Interviewer: How does a nanobody cover a greasy patch of helices and loops while satisfying the arginines and glutamates around it? That is the problem at this site on epidermal growth factor receptor kinase substrate 8-like protein 3.

The target sequence is: APFPGLARALYEFRGRNPQELSVRMGDTLQVLDQRKKWWLVQDSQGEKGYVPSNILEPLGQGPPNLHPNSSPAEVTAWLKDKGFSRVTVRCLGVLTGHQLLQMSPEELRAVCPEEWRRVLFKLSSVRTSLGVRD

The starting nanobody is: QVQLQESGGGLVQPGGSLRLSCAASGSISSFIAMGWYRQAPGKQREQVATIFSDGDTDYADSVKGRFTISRDNAKNTVYLQMNSLKPEDTAVYYCNAATLTPRRLLFASWGQGTQVTVSS

This is the structural model for those sequences.
């Protein structure tokens, strides 16, 4: 797939050496070079550095990611990408990422009785990647 | 709190028709979705038909072409017209509705169910 020119930081990252760039959640970055686990990016101030690829969302390319700042449109895109039914997508896609991530199993079951376990499983994977827990 | 009341279930022969109704205690024009699920003994509750706030619909593959969901906003009622009924359609049919509260909490309401039995 073609590399994107821009990416959005999904999480805060604090650079730990001069080669790494500190970024805040939501920052838009220009992608300059893509290596497997580290991408060279440039922020709006012109500063360059490496950032872990797993915290970057390429704009307009690749599968959508879910994070607390996801808009309802982005939540909708994520649900579609994971293959959920139209009813699940339309009902949960009214929520922001934060709102969706806060739903209890009981709430999910009431809204999407066929797929609530799959939704929980996919949300657990998102929660793991947001935190330092495996 | 939204209350949902189903009606229209019953016993019908294969090939027959039934129309289910779901009356809501409040305006249905504000709901994200309303629809019907069904559950046969020992089976998981499955989606049958859903109508969304914009009027778009979604159906389970097993009922496409035989069932039609519709709504009447003035009567706060959603209908399920079931034609060409088969024994495998036998189940308890539940109405449900999803709404986003003013505090942006997603909430689902469920009716108590109405029995549909398709048998000769």
């Amino acid at each position: 797939a073609p590399f994107p020119g821009l990416a959005r930081a999904l999480y805060e990252f604090r650079g730990r050496n001069p080669q790494e760039l500190s970024v805040r959640m939501g920052d838009t970055l220009q992608v300059l070079d893509q290596r497997k686990k580290w991408w060279l990016v440039q922020d709006s101030q012109g500063e360059k550095g490496y950032v872990p690829s797993n915290i970057l969302e390429p704009l307009g390319q690749g599968p959508p990611n879910l994070h607390p700042n996801s808009s309802p449109a982005e939540v909708t895109a994520w649900l579609k990408d994971k293959g959920f039914s139209r009813v699940t997508v339309r009902c949960l896609g009214v929520l922001t990422g934060h709102q969706l991530l806060q739903m209890s199993p009981e709430e999910l079951r009431a809204v999407c009785p066929e797929e609530w376990r799959r939704v929980l499983f996919k949300l657990s994977s998102v929660r793991t990647s947001l935190g330092v827990r495996d | 709190q939204v209350q949902l009341q189903e009606s229209g279930g019953g016993l019908v022969q294969p090939g027959g028709s039934l129309r289910l109704s779901c009356a809501a205690s409040g305006s249905i024009s504000s709901f994200i979705a309303m629809g019907w699920y069904r559950q046969a003994p020992g089976k998981q509750r499955e989606q049958v038909a859903t109508i969304f706030s914009d009027g778009d619909t979604d159906y389970a593959d097993s009922v496409k072409g035989r069932f039609t969901i519709s709504r009447d906003n003035a009567k706060n009622t959603v209908y399920l017209q079931m034609n060409s009924l088969k024994p495998e359609d036998t189940a308890v049919y539940y109405c449900n509705a999803a709404t986003l509260t003013p505090r942006r909490l997603l909430f689902a309401s469920w009716g108590q169910g109405t029995q549909v039995t398709v048998s000769s």

Designer: All the structures here, and all verdicts on whether binding rises, falls or holds, are computed rather than measured. Each candidate adds mutations to the template, meaning the best binder so far.

Interviewer: Assume p.Ile32Trp, p.Phe52Gln and p.Ala108Trp are introduced. Is binding predicted to drop?

Designer: Yes, steeply. In the template, these positions touch target Cys91 and Val94, Val87 and Arg90, and Ala110 and Val111, respectively. The candidate has no reliable pose. The tryptophans may be too bulky, but no mutation can be blamed individually.

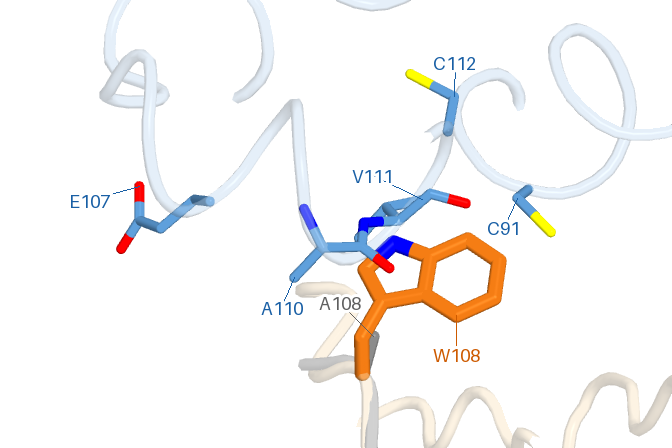
Mutation p.Ala108Trp is laid onto the template's pose, old side chain gray and new orange, with target residues including Ala110 and Val111 in blue. Dashes in these pictures mark polar contacts in a single prediction; the text counts only contacts that most of the models share.

Interviewer: Does p.Phe52Ile alone hurt binding?

Designer: Yes, it hurts predicted binding badly. Binder Phe52, in CDR2, lies against target Val87 and Arg90, and with isoleucine no convincing complex forms. Hydrophobicity seems insufficient here; a flat ring may fit better along the arginine.

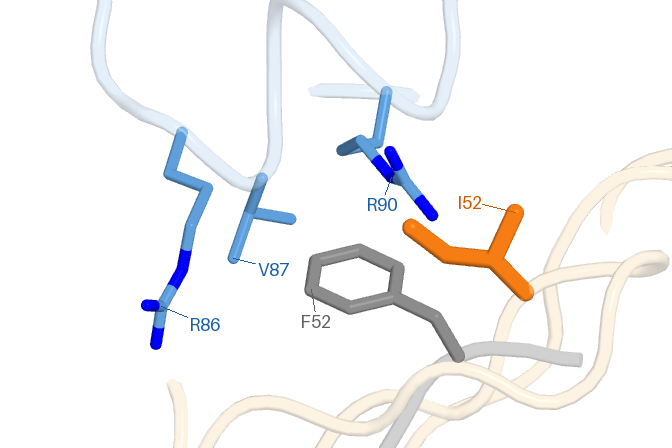
Mutation p.Phe52Ile is shown with target Arg86, Val87 and Arg90.

Interviewer: I wonder how p.Thr50Val, p.Phe52Ile and p.Leu106Val affect recognition.

Designer: Predicted recognition suffers greatly. Binder Thr50 normally meets target Val87, while binder Leu106 nestles among target Leu92, Leu95, Met103 and Val111. The new contacts are uncertain, and p.Phe52Ile could account for the loss by itself.

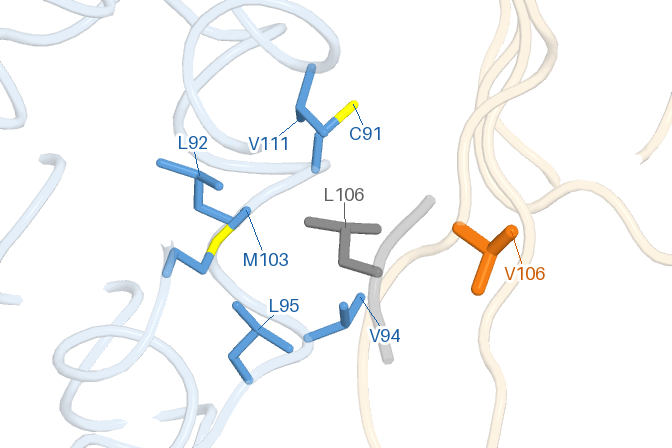
Mutation p.Leu106Val is overlaid on the template's pose among target Leu92, Leu95, Met103 and Val111.

Interviewer: Would p.Asn96Met, p.Ala98Leu and p.Ala108Lys be a step backward?

Designer: Yes, modelled binding worsens sharply. Binder Asn96 and Ala98 only graze target Ala110 and Cys91, respectively, and binder Ala108 rests on a nonpolar surface. No trustworthy pose remains, perhaps because of crowding or a buried charge.

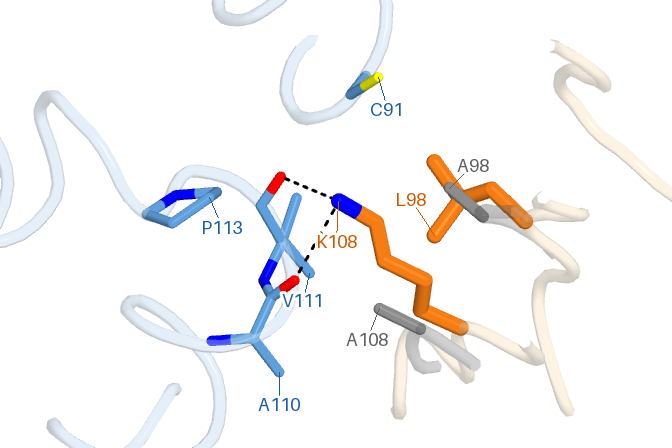
Mutations p.Ala108Lys and p.Ala98Leu appear with target Cys91, Ala110, Val111 and Pro113.

Interviewer: Does p.Leu106Asn render the binder less effective?

Designer: Yes, it is predicted to be less effective. Asparagine keeps no stable contact with the target's hydrophobic cluster, and the binder sits differently. A polar amide is probably costly to strip of water where leucine buries easily.

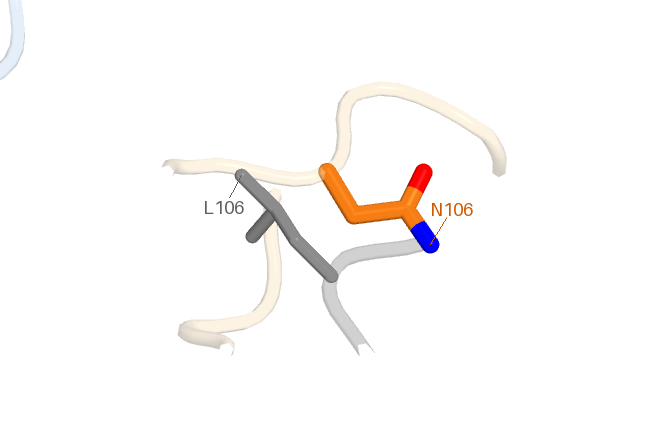
Mutation p.Leu106Asn is shown with the old binder laid onto the new pose and no target residue near enough to draw.

Interviewer: True or false: p.Thr50Met, p.Asp54Glu and p.Leu106Phe would favor binding.

Designer: False; they strongly disfavor predicted binding. Binder Met50 still meets target Val87, and binder Glu54 keeps the salt bridge to target Arg90. But the phenylalanine misses target Leu92, and binder Leu100 and Arg104 both lose target Val94. The larger side chains may together displace CDR3.

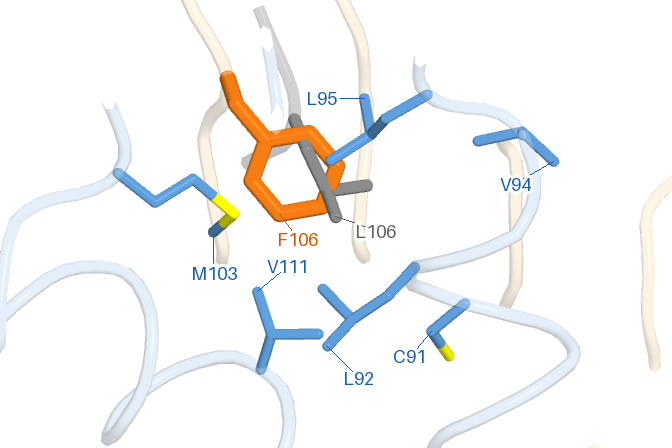
Mutation p.Leu106Phe is shown with target Leu92, Val94, Leu95, Met103 and Val111.

Interviewer: Assume p.Asp58Glu is introduced. Is binding predicted to drop?

Designer: Yes, it is. Glutamate retains aspartate's packing and salt bridge with target Arg86 and also reaches target Val87, so the contacts don't explain the decline.

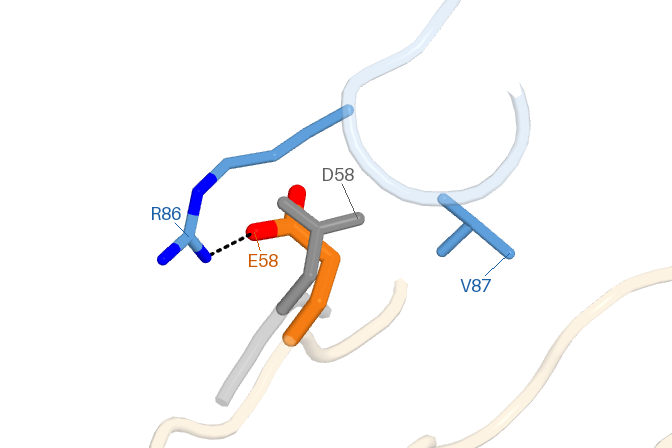
Mutation p.Asp58Glu appears beside target Arg86 and Val87.

Interviewer: Do p.Asp56Gln, p.Thr57Phe and p.Arg104His hurt binding?

Designer: Yes, severely, by prediction. Binder position 56 trades salt bridges with target Arg86 and Arg90 for a hydrogen bond to Arg86, while binder position 57 keeps its backbone bond to that arginine. The histidine loses the hydrogen bond to target Val94's backbone and merely brushes target Gln99. Weaker charge pairing plausibly contributes.

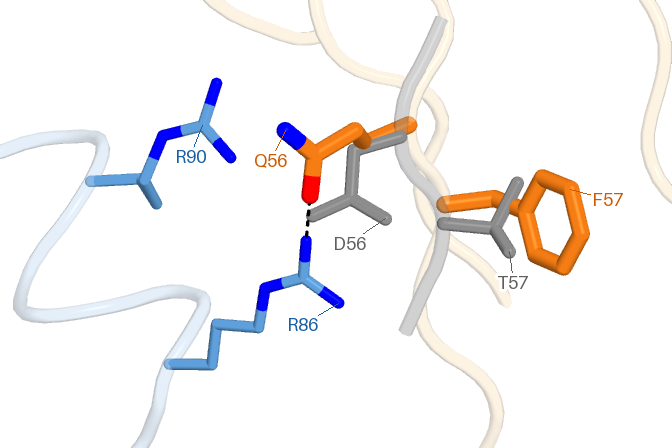
Mutations p.Asp56Gln and p.Thr57Phe are shown with target Arg86 and Arg90.

Interviewer: Can you help me understand the effect of p.Ser53Asn on recognition?

Designer: Predicted recognition improves, and this candidate becomes the template. Serine has no lasting target contact, whereas asparagine just reaches target Arg90. So faint a touch doesn't fully explain the gain.

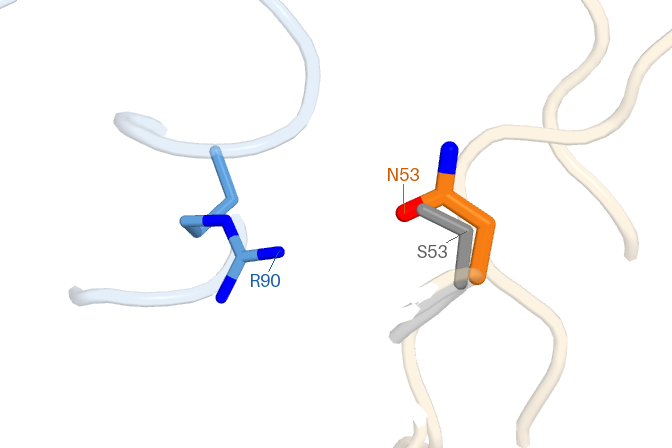
Mutation p.Ser53Asn appears beside target Arg90.

Interviewer: Would p.Ile32Pro be a step backward?

Designer: Yes, computed binding worsens. Isoleucine in CDR1 covers target Cys91 and Val94, but proline reaches only Val94. It offers less nonpolar reach and may also constrain the loop.

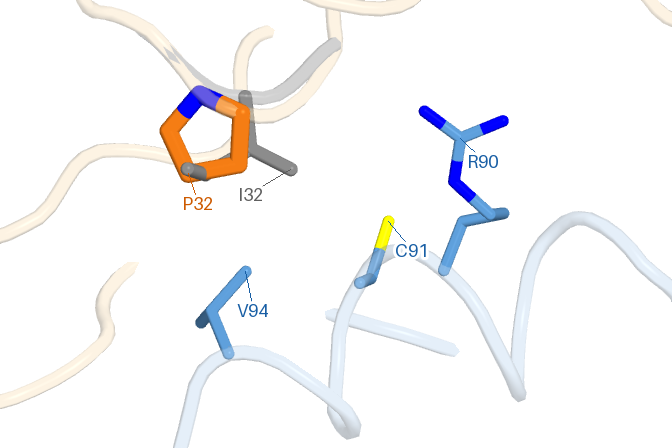
Mutation p.Ile32Pro is shown with target Arg90, Cys91 and Val94.

Interviewer: Do p.Asn53Asp, p.Asp56Tyr and p.Arg104Lys make the binder less effective?

Designer: Yes, far less in the prediction. The pose changes, and these positions leave target Arg86, Arg90 and Val94. The aspartate now pairs with target Arg117, the tyrosine lies against and hydrogen-bonds to target Arg118, and the lysine skims target Pro105 and Asp134. Such new contacts need not compensate for the old ones.

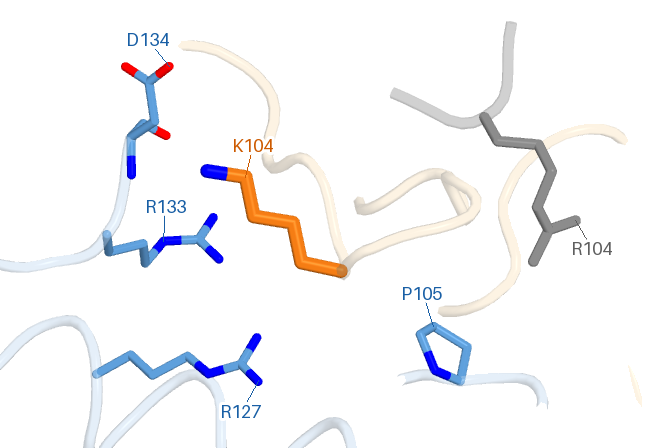
Mutation p.Arg104Lys is shown near target Pro105 and Asp134, with the old binder laid onto the new pose.

Interviewer: True or false: p.Arg103Trp would favor binding.

Designer: False; predicted binding is about the same, so the template stays. Arginine only grazes target Gln99, and tryptophan finds no steady partner, suggesting a peripheral position.

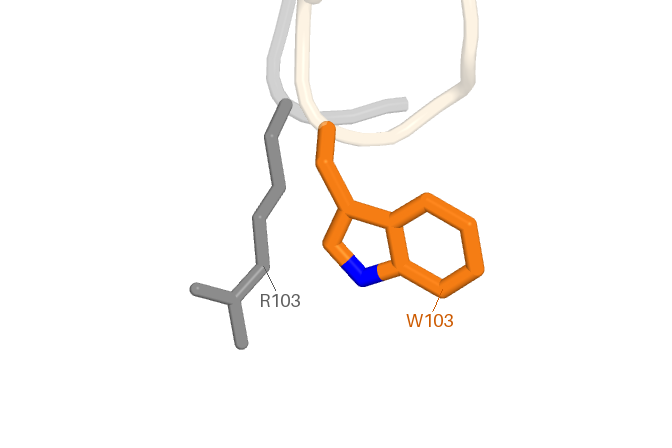
Mutation p.Arg103Trp is shown with no target residue close enough to draw.

Interviewer: Assume p.Ala98Arg is introduced. Is binding predicted to drop?

Designer: No, it's predicted to stay roughly level, and the mutation isn't kept. Arginine presses on target Cys91, which alanine hardly reaches, and hydrogen-bonds to target Val111's backbone. The cost of partly burying a charge may cancel those gains.

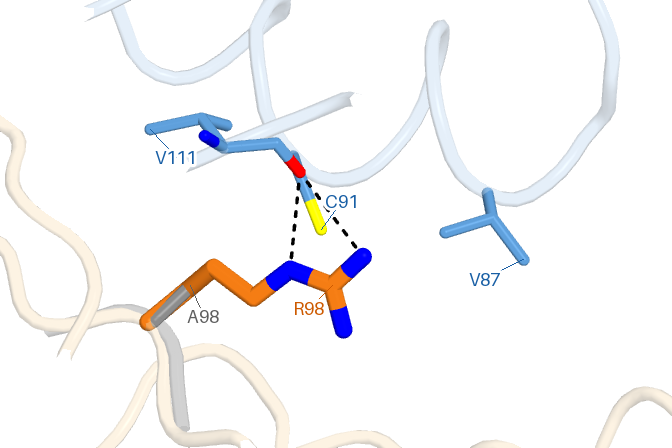
Mutation p.Ala98Arg appears with target Val87, Cys91 and Val111.

Interviewer: Do p.Phe52Ser, p.Asp54Ala and p.Ala108Leu hurt binding?

Designer: Yes, predicted binding falls a long way. They remove both the ring and a carboxylate that engage target Arg90, and add bulk where alanine meets target Ala110 and Val111. No dependable pose emerges, and their effects can't be separated.

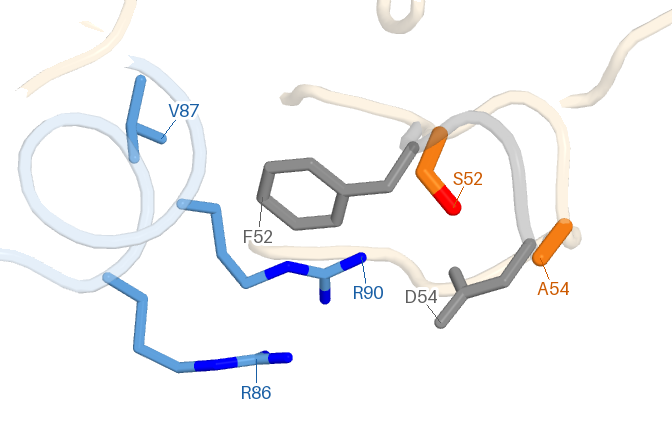
Mutations p.Phe52Ser and p.Asp54Ala are overlaid on the template's pose beside target Arg86, Val87 and Arg90.

Interviewer: I wonder what p.Phe52Leu, p.Asp54Val and p.Phe107Leu do to recognition.

Designer: Modelled recognition suffers heavily. Binder Phe107 has only a glancing contact with target Val111, so losing the ring and acid beside target Arg90 seems the likelier cause. The candidate can't be placed reliably, leaving that an inference.

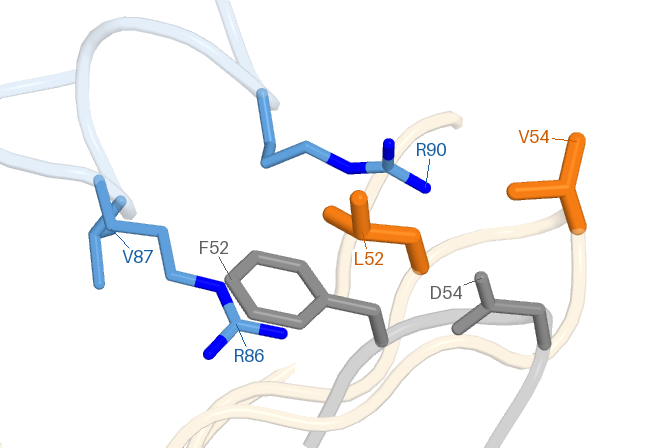
Mutations p.Phe52Leu and p.Asp54Val appear with target Arg86, Val87 and Arg90.

Interviewer: Would p.Ala98Val, p.Arg104Gly and p.Leu105Lys be a step backward?

Designer: No, a predicted step forward, and all three enter the template. Valine turns a faint touch on target Cys91 into proper packing. Lysine forms a salt bridge with target Glu107, where leucine has no stable partner. Glycine gives up the hydrogen bond to target Val94's backbone and only skims target Leu95 and Gln99. The packing and charge pair may outweigh that loss, but none earns the credit alone.

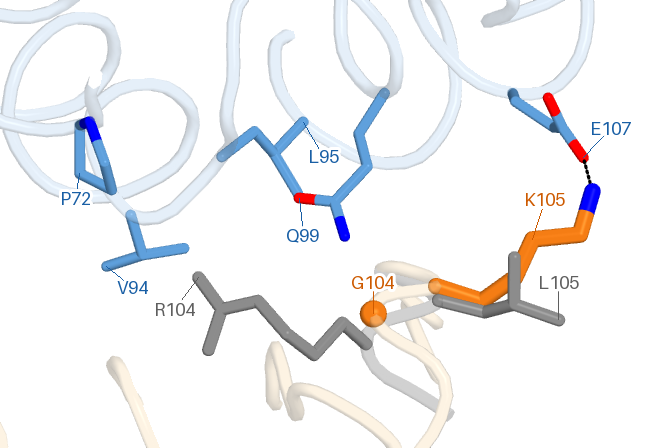
Mutations p.Arg104Gly and p.Leu105Lys are shown with target Val94, Leu95, Gln99 and Glu107.

Interviewer: Does p.Leu100Lys render the binder less effective?

Designer: No, it is predicted to be about equally effective, and it isn't carried forward. Lysine still lies against target Val94 and adds a hydrogen bond to its backbone. Its hydrocarbon stem probably stands in for leucine, while the new bond may just replace one to water.

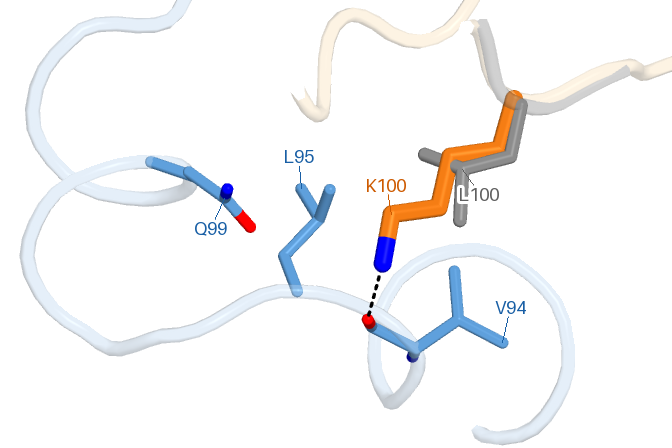
Mutation p.Leu100Lys appears with target Val94, Leu95 and Gln99.

Interviewer: Which design comes out best overall?

Designer: The one carrying p.Ser53Asn, p.Ala98Val, p.Arg104Gly and p.Leu105Lys. It is predicted to bind far better than the starting nanobody, and its interface is modelled with confidence.

Its sequence is: QVQLQESGGGLVQPGGSLRLSCAASGSISSFIAMGWYRQAPGKQREQVATIFNDGDTDYADSVKGRFTISRDNAKNTVYLQMNSLKPEDTAVYYCNAVTLTPRGKLFASWGQGTQVTVSS

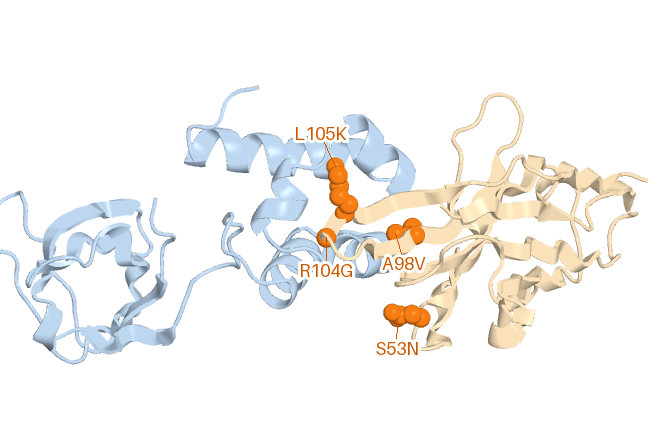
The whole final complex shows the target in pale blue and the binder in pale orange, with side chains that differ from the start as orange spheres.

Interviewer: So what does this target want from a binder?

Designer: In CDR2, the predictions favor an aromatic Phe52 against target Val87 and Arg90, with asparagine beside it. Binder Asp54 and Asp56 pair with target Arg90 and Arg86, respectively, and aspartate is preferred to glutamate at binder position 58.

Across the nonpolar patch, they favor aliphatic binder residues: Leu106 in the hydrophobic cluster, Ile32 and Val98 on target Cys91, and a small Ala108. Binder Lys105 complements target Glu107, although the evidence for Val98, Lys105 and Ala108 comes only from combined mutations. Framework Tyr37 and Trp110 rest on target Pro113 but remain untested, while binder positions 100 and 103 tolerate the substitutions tried.

The predictions argue against removing the binder's ring at 52, putting a polar side chain at 106 or proline at 32, and making combined changes that strip the CDR2 acids or crowd the nonpolar patch.